# Changes to a minibinder against ribosomal protein S20p

The target is SSU ribosomal protein S20p from a hydrothermal vent metagenome.

Target sequence: MANHRSAIKRHAQSEKKKQRNKACKSELKTATKKVNDATASGNNEEAAKNLSAVTILLDKAVTKNVLHRNNASRRISRLTRSVNTIAAK

Starting binder sequence: SGERERRRAIRAQIRRLRARIRELQREQRYHERMDRIVRRRGQRAERRAGDDPGLLERAAEIRQIRDEHADAAYDILSEIAELREQIRELQAAL

Every structure and binding outcome here comes from a computed prediction, not a measurement.

## Trial 1: Asp71Asn + Glu79Gln

Both changes neutralize acids on the binder's second helix. Asp71 lies against target Leu67 and forms a salt bridge with target Arg75, while Glu79 pairs with target Lys18.

The variant is predicted to bind far more weakly and is set aside. It has no reliable modelled pose, so its contacts cannot be read. Lost charge attraction is a plausible cause, but either change could be responsible.

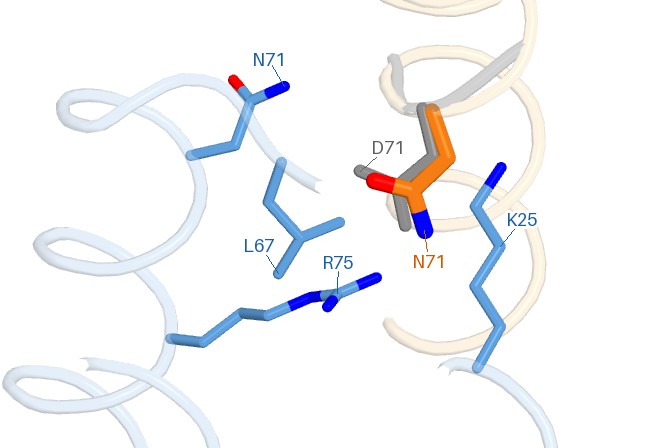
Asp71Asn is overlaid on the earlier pose, with the old side chain gray, the new one orange, and target Lys25, Leu67, Asn71 and Arg75 blue. Dashes in these pictures mark polar contacts in a single prediction; the text counts only contacts that most of the models share.

## Trial 2: Asp51Ala

Asp51, in the binder's loop, forms a salt bridge with target Lys89. With alanine there, predicted affinity is about the same, and the starting design stays. Ala51 makes no lasting contact, suggesting that the bridge adds little, as is common for ion pairs exposed to water.

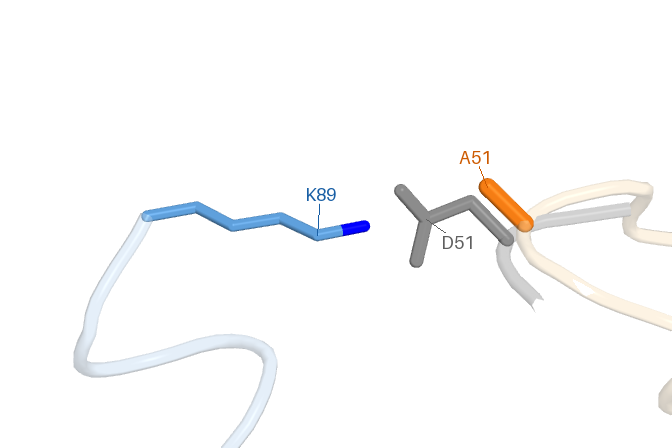
Asp51Ala is shown with target Lys89.

## Trial 3: Glu79Gln

Binder Glu79, the partner of target Lys18, is now neutralized alone. The change is predicted to be harmless but is not kept. Gln79 has no steady partner, so this bridge also looks dispensable, and suspicion for trial 1 shifts to Asp71Asn.

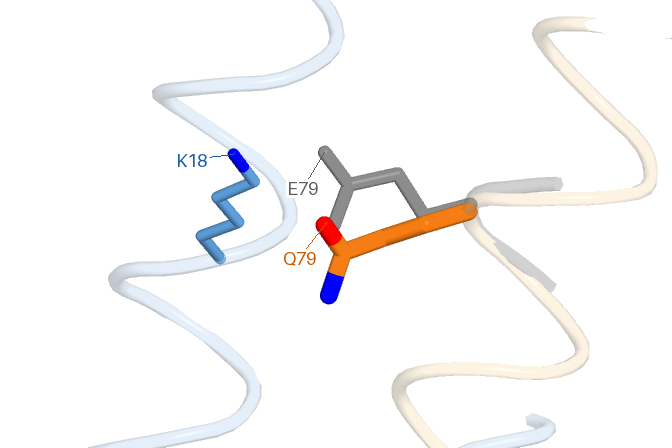
Glu79Gln is shown with target Lys18.

## Trial 4: Glu82Asp + Glu89Asp

Two acids late in the binder's second helix are shortened. Glu82 hydrogen-bonds to target Ser14 and pairs with target Lys17; Glu89 pairs with target Arg10.

The variant ranks level with the start, which remains the best design so far. Asp82 keeps only the Ser14 bond, while Asp89 holds Arg10 and adds a backbone hydrogen bond with target Asn3. Side-chain reach seems to matter little here.

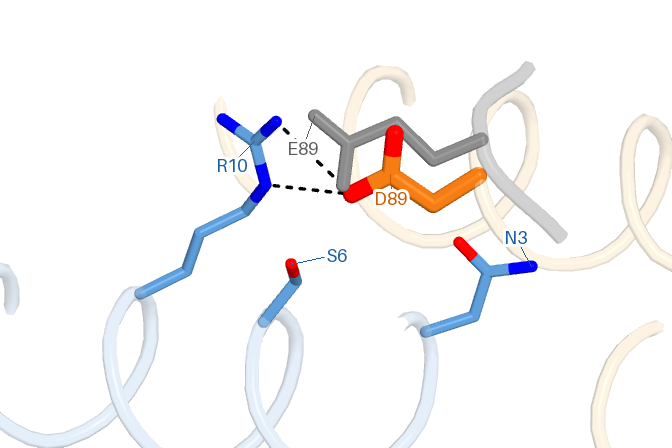
Glu89Asp is shown with target Asn3, Ser6 and Arg10.

## Trial 5: Asp71Asn

Binder Asp71, which touches target Leu67 and Arg75, becomes an amide on its own. Predicted affinity is far lower, and the change is dropped. Again no dependable pose emerges, so this change suffices to explain trial 1. Asparagine is nearly the size of aspartate, which points to the negative charge beside Arg75 as the important feature.

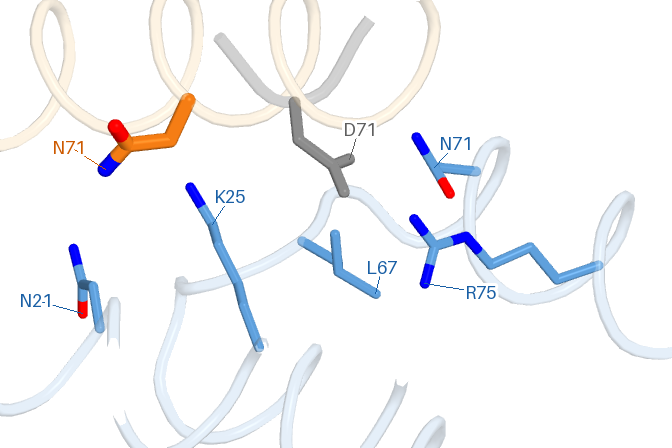
Asp71Asn is shown with target Asn21, Lys25, Leu67, Asn71 and Arg75.

## Trial 6: Ser78Gln

Ser78, on the binder's second helix, makes no consistent contact with the target. The glutamine variant is predicted to bind more tightly and becomes the best design so far. Gln78 hydrogen-bonds to the backbone of Asn65 in a target loop. The longer side chain probably spans a gap that serine cannot, and loops often leave backbone groups free for such bonds.

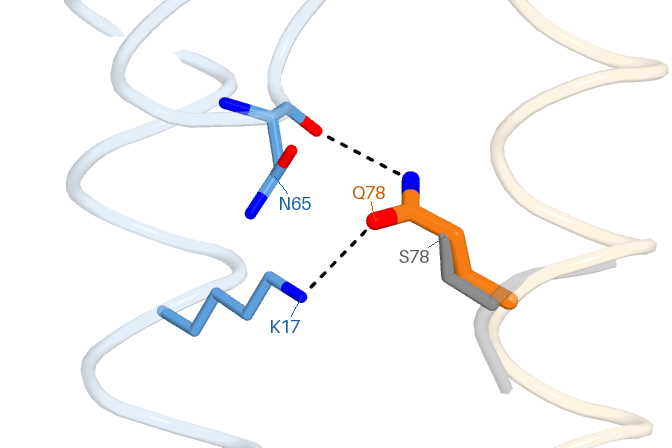
Ser78Gln is shown with target Lys17 and Asn65.

## Trial 7: Asp71Ser

In the design carrying Gln78, serine replaces binder Asp71 beside target Leu67 and Arg75. The result ranks far lower and is discarded. Its placement on the target is uncertain, but a hydroxyl apparently substitutes for the carboxylate no better than an amide does. Polarity without charge seems insufficient.

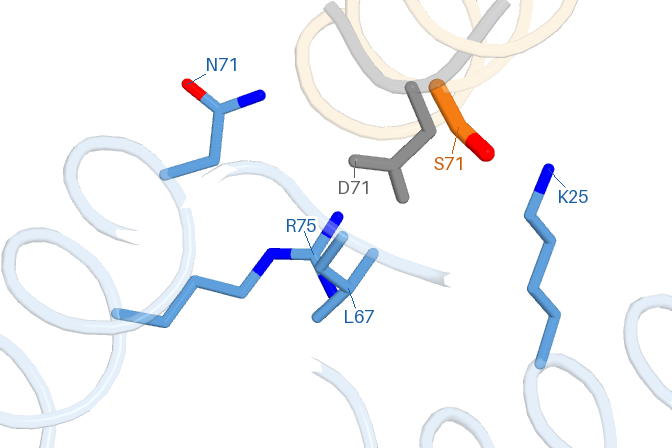
Asp71Ser is overlaid on the earlier pose, with target Lys25, Leu67, Asn71 and Arg75.

## Trial 8: Asp75Gln

Binder Asp75, one helical turn from Asp71, forms a salt bridge with target Lys25. Glutamine here is computed to be strongly unfavorable, so aspartate stays.

Gln75 still touches Lys25 and hydrogen-bonds to it, while target Arg78 trades a bridge with binder Glu46 for one with binder Asp67. The likely lesson is that a neutral hydrogen bond cannot replace charge attraction on this basic patch.

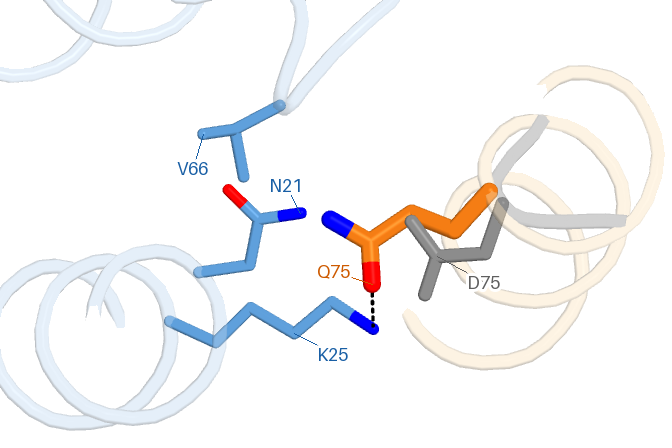
Asp75Gln is shown with target Asn21, Lys25 and Val66.

## Trial 9: Glu57Leu

Glu57, early in the binder's second helix, has no stable target partner. Leucine is predicted to be helpful and is carried forward with Gln78.

Leu57 rests against target Asn36 and Ala40. Binder Pro53 now reaches Ala40 and binder Ala60 reaches Asn36, although binder Glu46 and Asp67 lose bridges to target Arg78 and Arg74, respectively. A nonpolar side chain probably lets this end settle closer, and removing an acid near target Asp37 may also help.

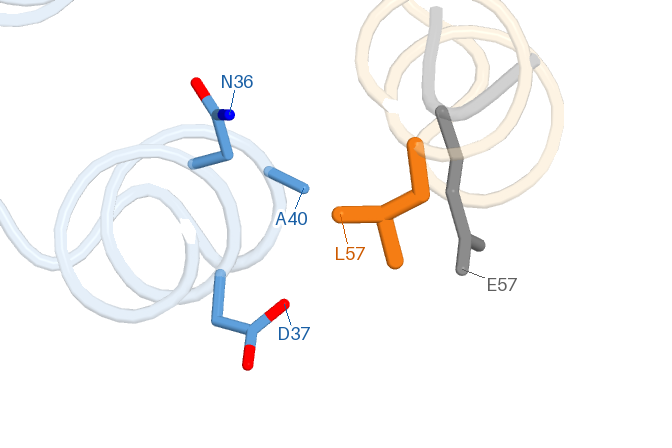
Glu57Leu is shown with target Asn36, Asp37 and Ala40.

## Trial 10: Arg39Glu + Arg66Ala

Arg39, on the binder's first helix, has no persistent contact. Arg66, on the second, sits near the like charges of target Arg74 and Arg78. With both changes, predicted affinity is higher, and both join the best design so far.

Glu39 lies against Arg74 and pairs with Arg78, while Ala66 only grazes Arg74. Binder Asp35 and Glu46 gain bridges to target Arg74 and Arg81, respectively, though some contacts go, including that of binder Glu68 with target Lys29. Trading repulsion for attraction is the likely benefit, but neither change can be credited alone.

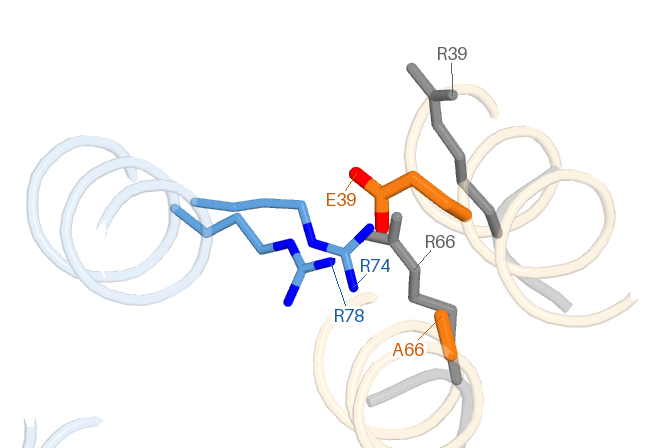
Arg39Glu and Arg66Ala are shown with target Arg74 and Arg78.

## Trial 11: Gln86Trp

Gln86, toward the end of the binder's second helix, leans on target Arg10. The tryptophan variant ranks about the same and is not adopted. Its ring touches target Ala7 as well as Arg10, but extra surface at this edge seems to bring little.

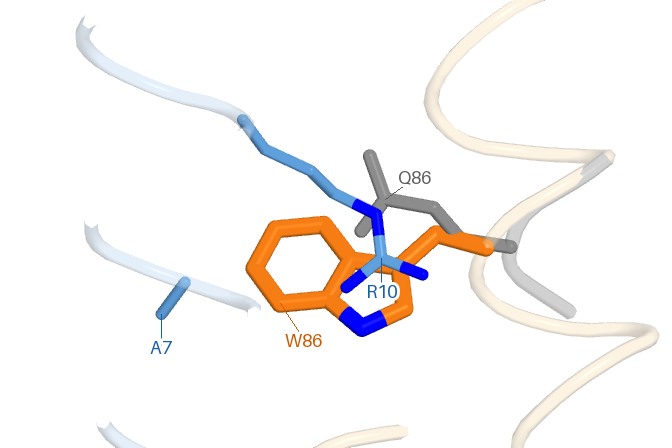
Gln86Trp is shown with target Ala7 and Arg10.

## Trial 12: Asp67Trp + Glu82Gln

Binder Asp67, midway along the second helix, now forms salt bridges with target Arg74, Arg75 and Arg78. Binder Glu82 pairs with target Lys17. Predicted affinity hardly moves, and neither change is kept.

Trp67 lies across target Arg75, Arg78 and Leu79, while Gln82 loses its partner. Among other shifts, binder Glu39 gains a bridge to Arg74. Broad packing may make up for the lost ion pairs, since aromatic rings sit well against arginine.

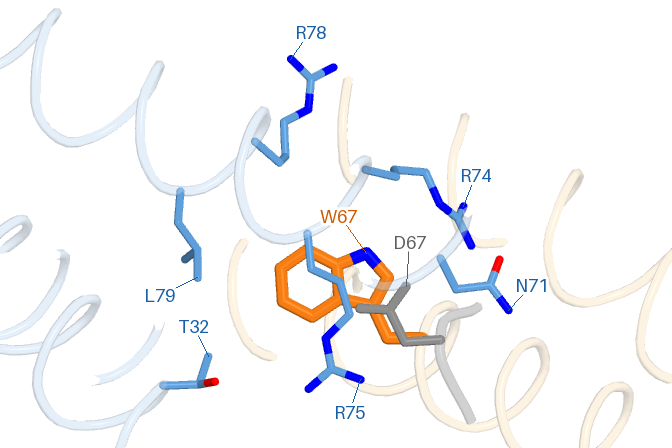
Asp67Trp is shown with target residues including Arg74, Arg75, Arg78 and Leu79.

## Trial 13: Gln86Glu

Binder Gln86, next to target Arg10, becomes an acid. The change is computed to be neutral, and glutamine remains. Glu86 scarcely meets Arg10, a reminder that nearby opposite charges need not form a salt bridge.

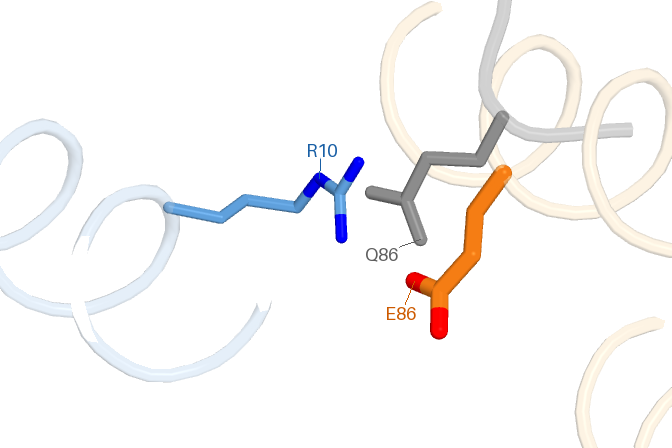
Gln86Glu is shown with target Arg10.

## Trial 14: Gln64Glu + Glu89Met

On the binder's second helix, Gln64 now only brushes target Lys29, as Glu89 does target Arg10. The variant ranks alongside the best design so far without replacing it. Neither new residue holds a contact, and binder Glu82 and Gln86 let go of target Lys17 and Arg10. These interactions appear to carry little weight.

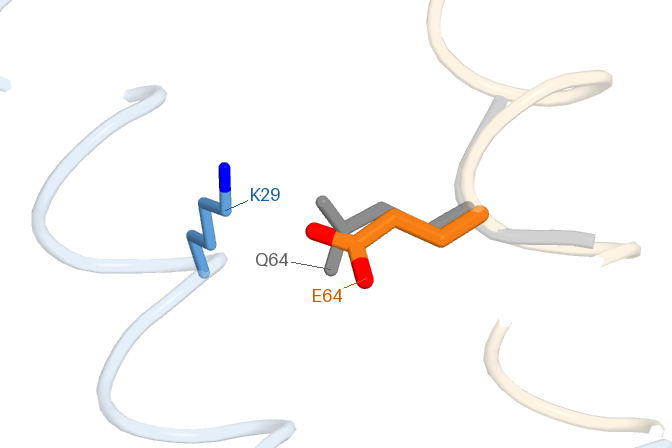
Gln64Glu is shown with target Lys29.

## Trial 15: Ala66Ile + Asp67Glu

Binder Ala66 makes glancing contact with target Arg74, and its neighbor Asp67 bridges target Arg74, Arg75 and Arg78. With both enlarged, the binder is predicted to bind more weakly, and the pair is dropped.

Ile66 adds no real contact, and Glu67 engages only Arg75. Among other shifts, binder Glu39 stops resting on Arg74, and binder Leu57 leaves target Asn36. Glutamate may give up bridges without tryptophan's compensating packing, but isoleucine could also be responsible.

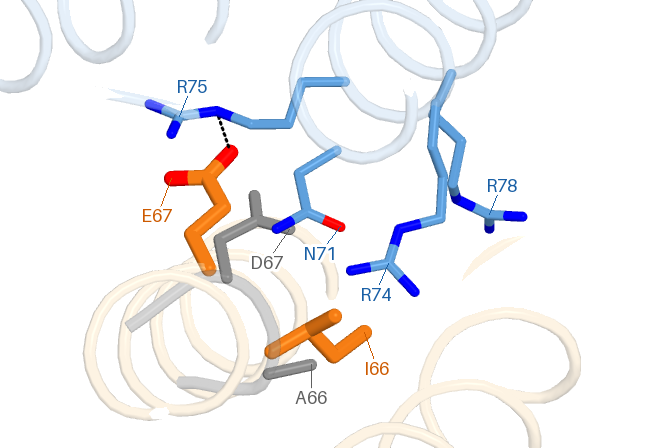
Ala66Ile and Asp67Glu are shown with target Asn71, Arg74, Arg75 and Arg78.

## Trial 16: Tyr74Val

Tyr74, on the binder's second helix, covers the target loop of Asn65, Val66, Leu67 and His68. Valine is predicted to be harmful, so tyrosine stays. Val74 reaches only His68, and binder Glu82 loses its bridge to target Lys17. The short, branched side chain probably cannot supply the broad surface that the ring offers this loop.

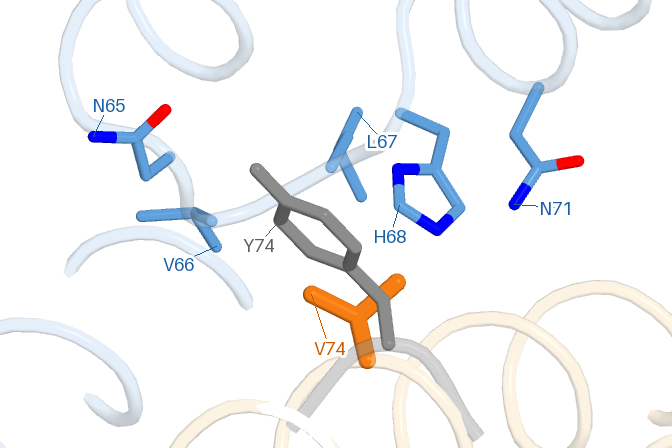
Tyr74Val is shown with target Asn65, Val66, Leu67, His68 and Asn71.

## Trial 17: Glu82Asn

Binder Glu82, paired with target Lys17, becomes shorter and uncharged. Predicted affinity is essentially unchanged, and the change is not taken up. Asn82 finds no regular partner, agreeing with trials 4 and 12 that this bridge is probably optional.

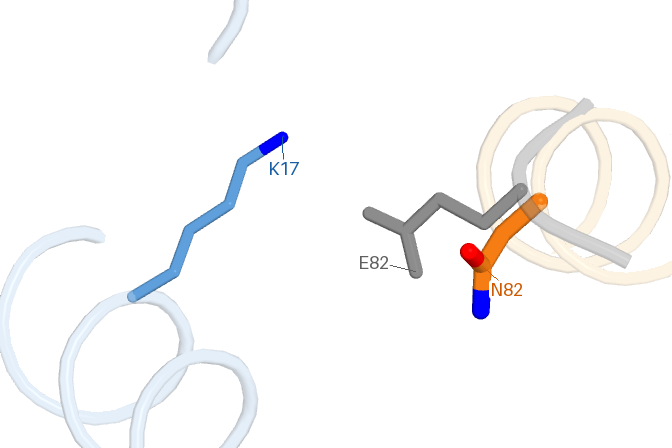
Glu82Asn is shown with target Lys17.

## Trial 18: Arg63Asp + Ala66Thr

Arg63, on the binder's second helix, lies against target Arg78, close to its positive charge and that of target Arg81. Binder Ala66 just reaches target Arg74. Together the changes are computed to be neutral, so the best design so far stands.

Asp63 pairs with Arg78, while Thr66 only skims Arg74 and Arg78. Binder Glu39 switches its bridge from Arg78 to Arg74, so the new acid may mostly redistribute existing attraction.

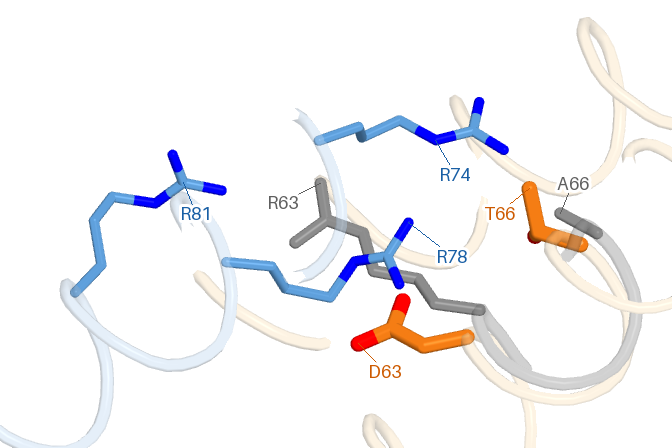
Arg63Asp and Ala66Thr are shown with target Arg74, Arg78 and Arg81.

## The final design: Arg39Glu + Glu57Leu + Arg66Ala + Ser78Gln

The best design overall comes from trial 10. It is predicted to bind far more tightly than the start, and its interface is modelled with confidence.

Final sequence: SGERERRRAIRAQIRRLRARIRELQREQRYHERMDRIVERRGQRAERRAGDDPGLLLRAAEIRQIADEHADAAYDILQEIAELREQIRELQAAL

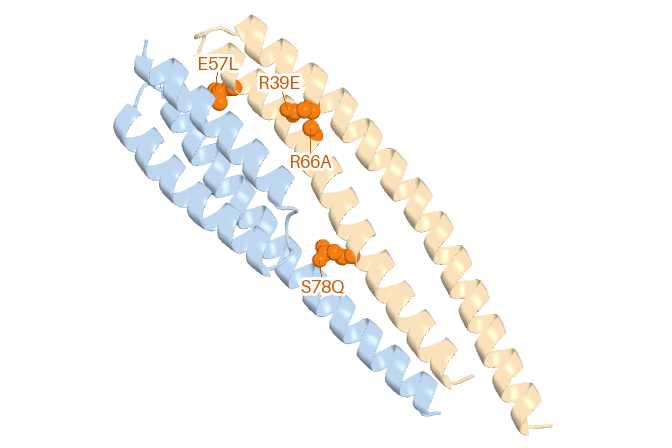
The whole final complex shows the target in pale blue and the binder in pale orange, with side chains that differ from the start as orange spheres.

## What this target wants from a binder

The predictions favor an acidic center on the binder's second helix, with Asp71 facing target Arg75 and Asp75 facing target Lys25. Every neutral replacement tried at these positions sharply lowers predicted affinity. Beside them, the target loop from Asn65 to His68 appears to suit a large ring at binder position 74 and a side chain at 78 long enough to hydrogen-bond to its backbone.

They also favor a nonpolar residue at binder position 57, near target Asn36 and Ala40, and the combination of an acid at 39 with alanine at 66, opposite target Arg74 and Arg78. The things to avoid are uncharged residues at binder positions 71 and 75, a small side chain at 74, arginines at both 39 and 66, and Ile66 combined with Glu67.

Outlying contacts at binder positions 51, 79, 82, 86 and 89 tolerate the changes tried. In these predictions, the value of a salt bridge depends greatly on where it sits.